# Side-chain substitutions in a minibinder against a DUF4406 protein

A proline near the start of an alanine-rich helix is the landmark of this site on a DUF4406 domain-containing protein from Pseudomonadota. A 63-residue minibinder lays its first and third helices against that surface.

Target sequence: MVVKRIYLAGPMSGLPEFNYPAFHAAAAVLRAQGYHVENPAENPQPACGTWQGYMRMSLCQIAACDCLYMLPGWRASRGARIEHGLALDLGLEVQDFGEVAGC

Starting binder: MSPAAMREFERLALRFQRRMTSELIEAMLALAERQGASPSVMRSIRAIRASYELMKRRLGEPR

The predicted pose of the binder on its target:
């Protein structure tokens, strides 16, 4: 069967190191479970260096995935809210861990 | 990794996401090394450590 492809979404801007340690921890878990993970914390800086450049990369990656995995605090993140809405519109599976279950 | 090791690894990662510490990073790394985790898993764990070290430098003394 085809390996499920997962995109990690969550808050980055305004956090120390763009919250990268949390993204990398989630990626490690999912990859250990055998999933293919698109981790935006691993994305190169776009040539423009802008928020829009990062979002364009994210949207392309999400379009190729089967599931969006929401890290804690995503509701406060503009980018994560956009990605969440896109996943719903595309009919992707959405997993909301941590914030909803842990709050 | 064995199913038991997978559960322990997941437990460590969830603890790290709730409260980041160097101890948890090293525990994750040691467990994954002992279990022969794939290169992609190992890269992910090393990325945790690298990004966490940068975060500590940006904030000064780790807390």
């Amino acid at each position: 069967m085809v390996v499920k492809r997962i995109y990690l979404a969550g808050p980055m801007s305004g956090l120390p190191e763009f919250n990268y340690p949390a993204f990398h921890a989630a990626a490690a878990v999912l990859r250990a479970q055998g999933y293919h993970v698109e981790n935006p914390a691993e994305n190169p800086q776009p040539a423009c260096g802008t928020w829009q450049g990062y979002m364009r990369m994210s949207l392309c990656q999400i379009a190729a995935c089967d599931c969006l995995y929401m890290l804690p605090g995503w509701r406060a993140s503009r980018g994560a809210r956009i990605e969440h809405g896109l996943a719903l519109d595309l009919g992707l599976e959405v997993q909301d861990f941590g914030e909803v279950a842990g709050c | 990794m064995s199913p038991a090791a997978m559960r322990e690894f997941e437990r460590l990662a969830l603890r790290f996401q709730r409260r980041m510490t160097s101890e948890l990073i090293e525990a994750m790394l040691a467990l994954a090394e002992r279990q022969g985790a794939s290169p992609s898993v190992m890269r992910s764990i090393r990325a945790i450590r690298a990004s966490y070290e940068l975060m500590k430098r940006r904030l000064g003394e780790p807390r």

All structures and binding outcomes here are computed predictions, with no experimental measurements behind them. Each round makes its substitutions on the running best, initially the starting binder.

## Round 1: p.Phe9Arg, p.Met20Gly and p.Ile48Val

Binder Phe9, in helix 1, covers target Ala28, Val29 and Ala32. The binder's loop residue Met20 rests on target Pro21 and Ala22, and its Ile48, in helix 3, meets target His24 and Ala25. Consider these three substitutions together, which are predicted to worsen binding greatly.

The variant has no reliable placement and is dropped. Putting a charge on a nonpolar patch while removing the methionine side chain could explain this, though no substitution is isolated.

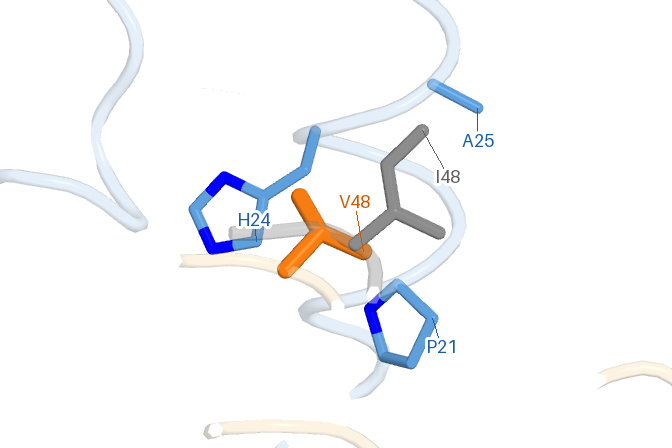
Binder p.Ile48Val is overlaid on the earlier pose, with the old side chain gray, the new one orange, and target Pro21, His24 and Ala25 blue. Here and below, any dashes link polar atoms that lie close in one sampled model; a bond that most other predictions lack is treated as absent in the text.

## Round 2: p.Ala47Ser

Binder Ala47, in helix 3, sits against target His24. Applied to the running best, p.Ala47Ser disfavors predicted binding.

Serine keeps the same contact, so the cause is unclear; perhaps its hydroxyl sheds water without gaining a partner. Alanine stays.

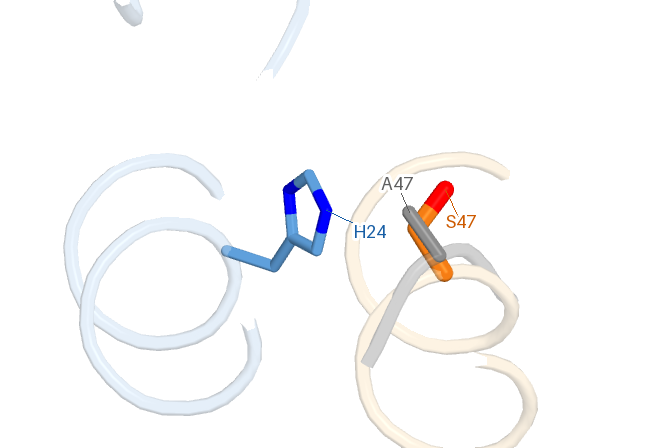
Binder p.Ala47Ser is shown beside target His24.

## Round 3: p.Ile48Phe

Binder Ile48, lying against target His24 and Ala25, becomes aromatic. According to the structural model, p.Ile48Phe sharply decreases binding to the target.

No dependable complex emerges, and isoleucine stays. The ring is probably too large to fit so close to the target helix.

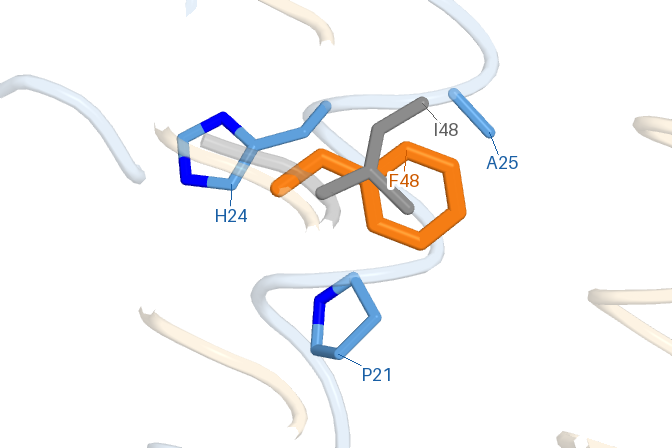
Binder p.Ile48Phe is shown with target Pro21, His24 and Ala25.

## Round 4: p.Tyr52Leu

Binder Tyr52, in helix 3, only grazes target Pro21. The p.Tyr52Leu variant is predicted to be less able to bind the target.

Leucine grazes the same proline, so the contacts do not explain the loss. Tyrosine is retained.

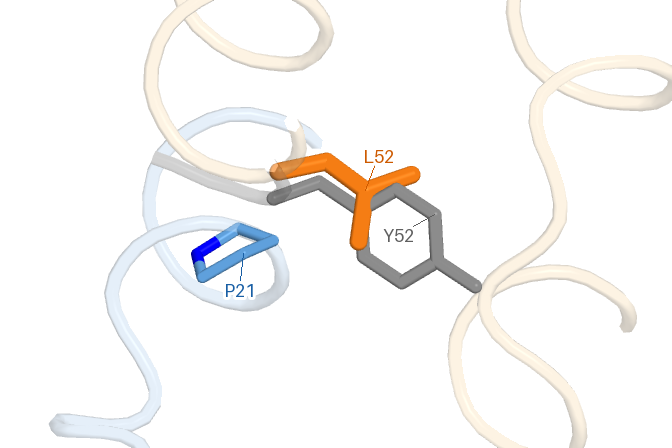
Binder p.Tyr52Leu is shown near target Pro21.

## Round 5: p.Glu10Phe, p.Ala13Leu and p.Phe16Val

Along binder helix 1, Glu10 leans on target Val29, Ala13 brushes target Ala25 and Val29, and Phe16 covers target Pro21 and Ala25. With all three substitutions in place, computed binding is much weaker than for the running best.

The binding mode becomes uncertain, and the set is discarded. Adding bulk at two positions and removing it at another may spoil the fit of this helical face.

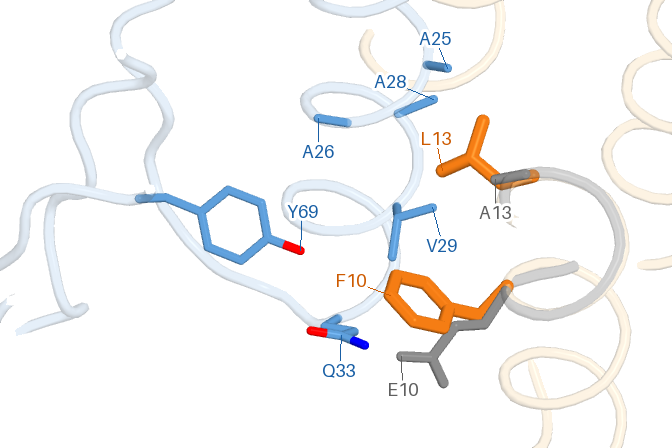
Binder p.Glu10Phe and p.Ala13Leu are overlaid on the earlier pose near target Ala25, Ala26, Ala28, Val29, Gln33 and Tyr69.

## Round 6: p.Ala13Val, p.Val41Asn and p.Ala47Ser

Binder Ala13 lies just within reach of target Ala25 and Val29. In binder helix 3, Val41 contacts target Arg31 and Ala32, and Ala47 contacts target His24. The binder bearing these substitutions is expected to engage the target far less tightly than the running best does.

It cannot be placed with confidence and is set aside. The serine alone costs less, which suggests that branching at position 13, a polar amide at 41, or both add to the damage.

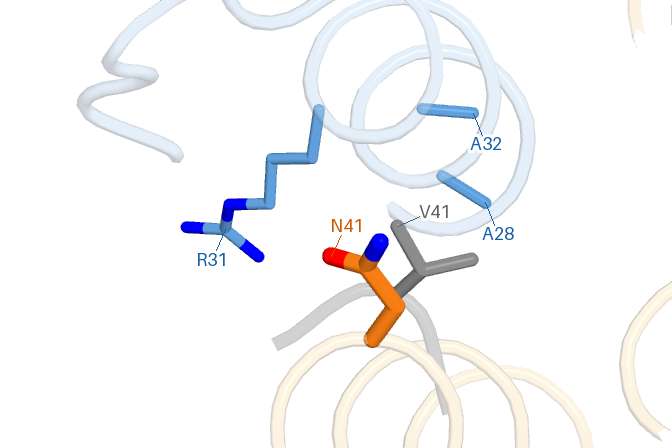
Binder p.Val41Asn is overlaid on the earlier pose beside target Ala28, Arg31 and Ala32.

## Round 7: p.Ile48Gly

Binder Ile48 gives up the whole side chain that meets target His24 and Ala25. Consider p.Ile48Gly, which improves modelled binding and becomes the running best.

Glycine only skims target Pro21 and His24. Elsewhere, binder Met28 now reaches target Ala25, while binder Gln17 gains contact with target Pro72 and loses its hydrogen bond to the backbone of target Ala22. Glycine usually destabilizes a helix, but here removing bulk probably lets the surrounding surfaces settle together.

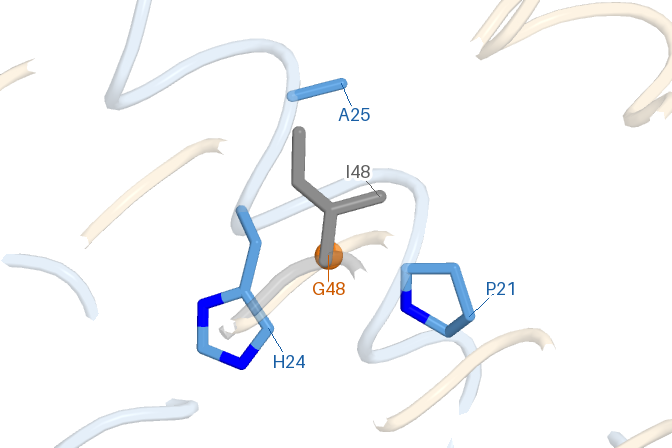
Binder p.Ile48Gly is shown with target Pro21, His24 and Ala25.

## Round 8: p.Leu59Tyr

Binder Leu59, near the end of helix 3, rests on Pro16 in a target loop. Applied to the running best, p.Leu59Tyr is predicted to be roughly binding-neutral.

Tyrosine makes the same contact, suggesting that this edge accepts either an aliphatic or an aromatic group. Leucine stays.

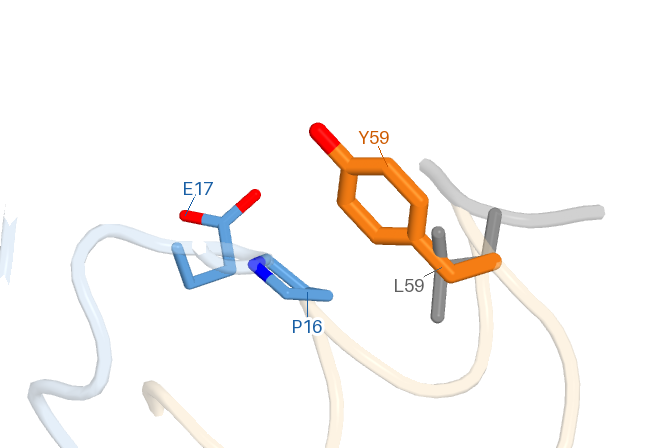
Binder p.Leu59Tyr is shown with target Pro16 and Glu17.

## Round 9: p.Met28Ile

Binder Met28 extends from helix 2 to target Ala25. According to the structural model, p.Met28Ile greatly decreases binding to the target.

There is no trustworthy arrangement of the complex, and methionine is kept. The shorter, β-branched isoleucine may lack the reach or disturb the binder's own core.

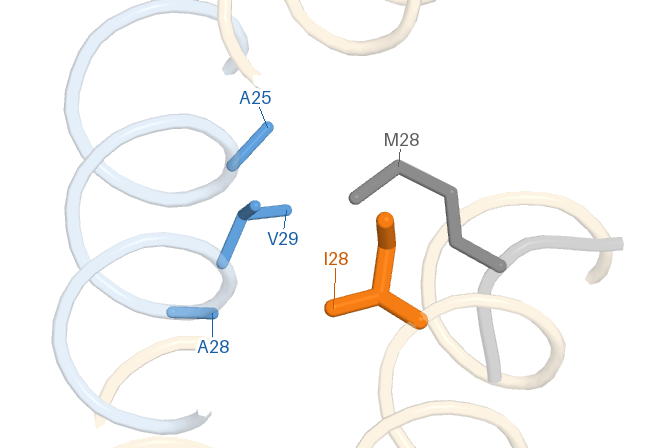
Binder p.Met28Ile is shown with target Ala25, Ala28 and Val29.

## Round 10: p.Ser51Ile

Binder Ser51, in helix 3, sits against target Pro21. The p.Ser51Ile substitution is expected to leave this binder far less able to bind the target.

The variant finds no convincing position, so serine stays. A larger side chain probably crowds the proline.

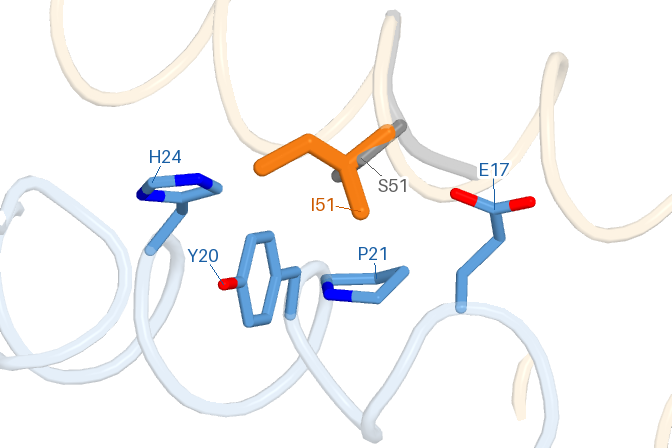
Binder p.Ser51Ile is overlaid on the earlier pose among target Glu17, Tyr20, Pro21 and His24.

## Round 11: p.Ile45Met

Binder Ile45, in helix 3, makes only glancing contact with target Ala28. With p.Ile45Met in place, predicted binding is far weaker than for the running best.

The complex is no longer well defined, which so slight a contact hardly explains. Isoleucine, which is retained, may instead support the packing of the binder's helices.

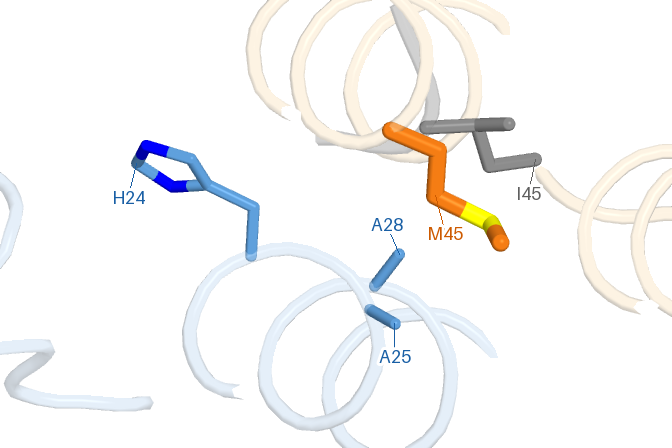
Binder p.Ile45Met is shown with target His24, Ala25 and Ala28.

## Round 12: p.Gln17Ile, p.Ala47Leu and p.Leu54Arg

Binder Gln17, in helix 1, touches target Ala22, Ala26 and Pro72. In binder helix 3, Ala47 meets target His24 and Leu54 meets target Glu17. The binder bearing these substitutions is predicted to engage the target more tightly than the running best does, and all three carry forward.

The old contacts persist. Binder Ile17 adds target Phe97, binder Leu47 adds target Glu42, and binder Arg54 forms a salt bridge with target Glu17. Binder Arg43 also pairs with target Glu42. Fuller nonpolar packing and complementary charge both plausibly help, but their contributions cannot be separated.

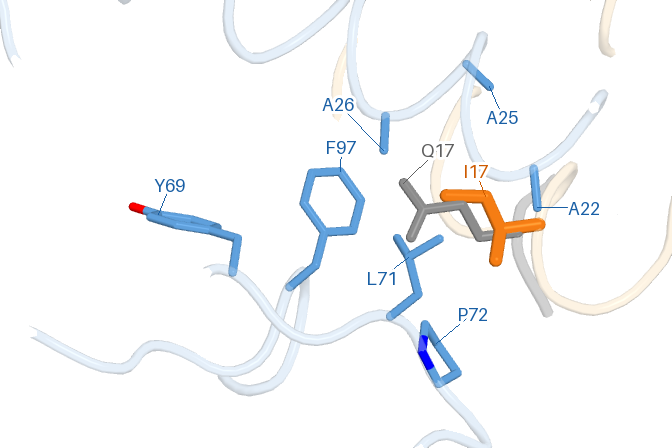
Binder p.Gln17Ile is shown among target Ala22, Ala25, Ala26, Tyr69, Leu71, Pro72 and Phe97.

## Round 13: p.Ser51Tyr

Binder Ser51 now lies against both Tyr20 and Pro21 of the target. Consider p.Ser51Tyr, which worsens computed binding severely.

Tyrosine keeps those neighbors and adds target His24, but binder Leu14 loses contact with target Gly98. The ring may act as a wedge, gaining a local contact while shifting the binder elsewhere. Serine stays.

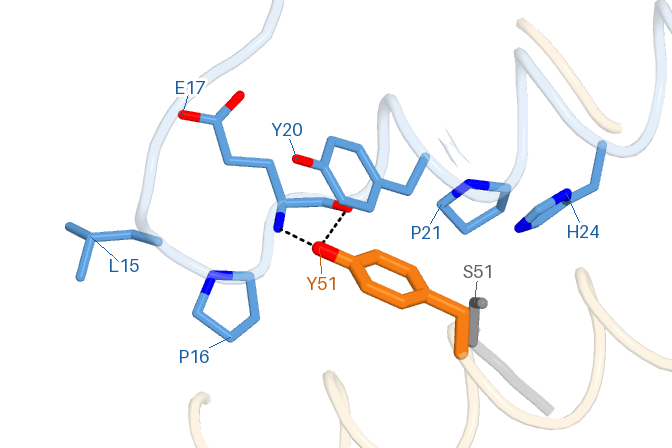
Binder p.Ser51Tyr is shown with target Leu15, Pro16, Glu17, Tyr20, Pro21 and His24.

## Round 14: p.Glu10Ala

Binder Glu10, in helix 1, leans on target Val29. Applied to the running best, p.Glu10Ala favors predicted binding and is carried forward.

Alanine contacts target Ala101 instead, and binder Leu14 reaches that residue too. Removing a long, charged side chain likely lets helix 1 fit better against this nonpolar patch, and alanine's preference for helices may also help.

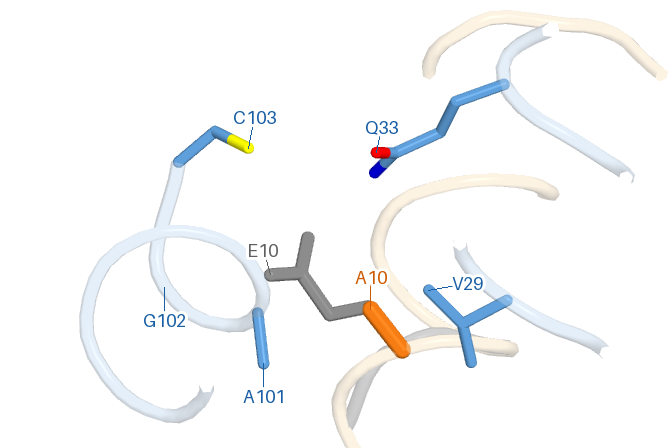
Binder p.Glu10Ala is shown with target Val29, Gln33, Ala101, Gly102 and Cys103.

## Round 15: p.Ser51Phe

Binder Ser51, still against target Tyr20 and Pro21, takes a ring without a hydroxyl. According to the structural model, p.Ser51Phe drastically decreases binding to the target.

No reliable placement results, and serine is kept. Isoleucine, tyrosine and phenylalanine all fare badly here, pointing to size as the likely shared problem.

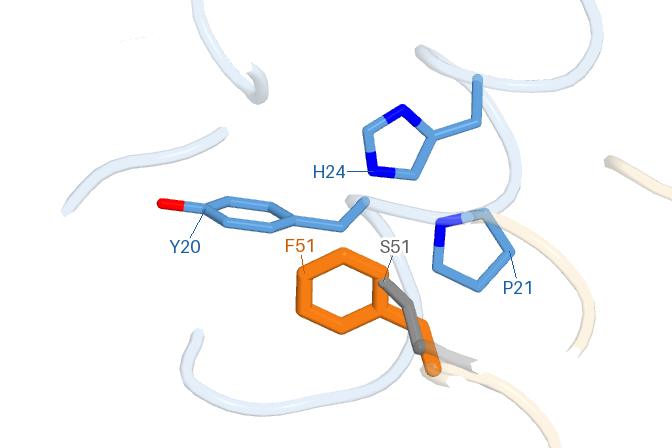
Binder p.Ser51Phe is shown with target Tyr20, Pro21 and His24.

## Round 16: p.Ala13Leu

Binder Ala13, which lightly touches target Ala25 and Val29, now changes alone. The p.Ala13Leu variant is predicted to be much less able to bind the target.

Its position on the target is uncertain, and alanine stays. Light contact need not mean spare room: the facing helices probably run too close for leucine.

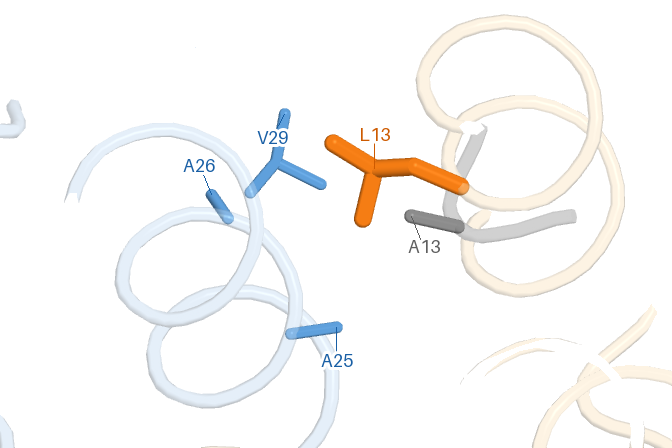
Binder p.Ala13Leu is shown with target Ala25, Ala26 and Val29.

## The resulting design and the target's preferences

The best design of the series comes from round 14 and carries p.Glu10Ala, p.Gln17Ile, p.Ala47Leu, p.Ile48Gly and p.Leu54Arg. Its predicted binding is far better than that of the start, and its interface is modelled with confidence.

Final binder: MSPAAMREFARLALRFIRRMTSELIEAMLALAERQGASPSVMRSIRLGRASYERMKRRLGEPR

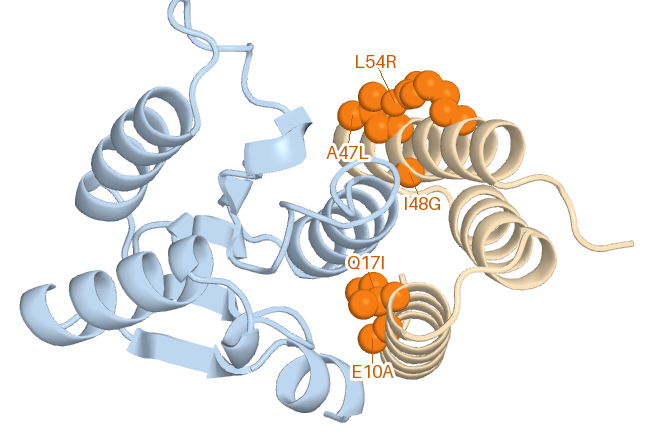
The whole final complex is shown with the target pale blue, the binder pale orange, and side chains that differ from the start as orange spheres.

The predictions favor a largely nonpolar face fitted closely around the target helix from Pro21 to Ala32. Binder Phe9, Phe16, Met20 and Val41 cover this stretch, although each is varied only in combination. Single substitutions support keeping binder Met28, Ile45 and Tyr52, while position 59 accepts leucine or tyrosine.

Around that center, the predictions favor binder Ile17, Leu47 and Arg54 as a set. They supply aliphatic side chains toward target Phe97 and His24, and a positive charge toward target Glu17, which also pairs with binder Arg58 in the final model.

Elsewhere the predicted preference is for small binder residues: alanine at 10 and 13, glycine at 48 and serine at 51. The changes to avoid are serine at 47 and, above all, added bulk at 13, 48 or 51, where the target appears to leave little room.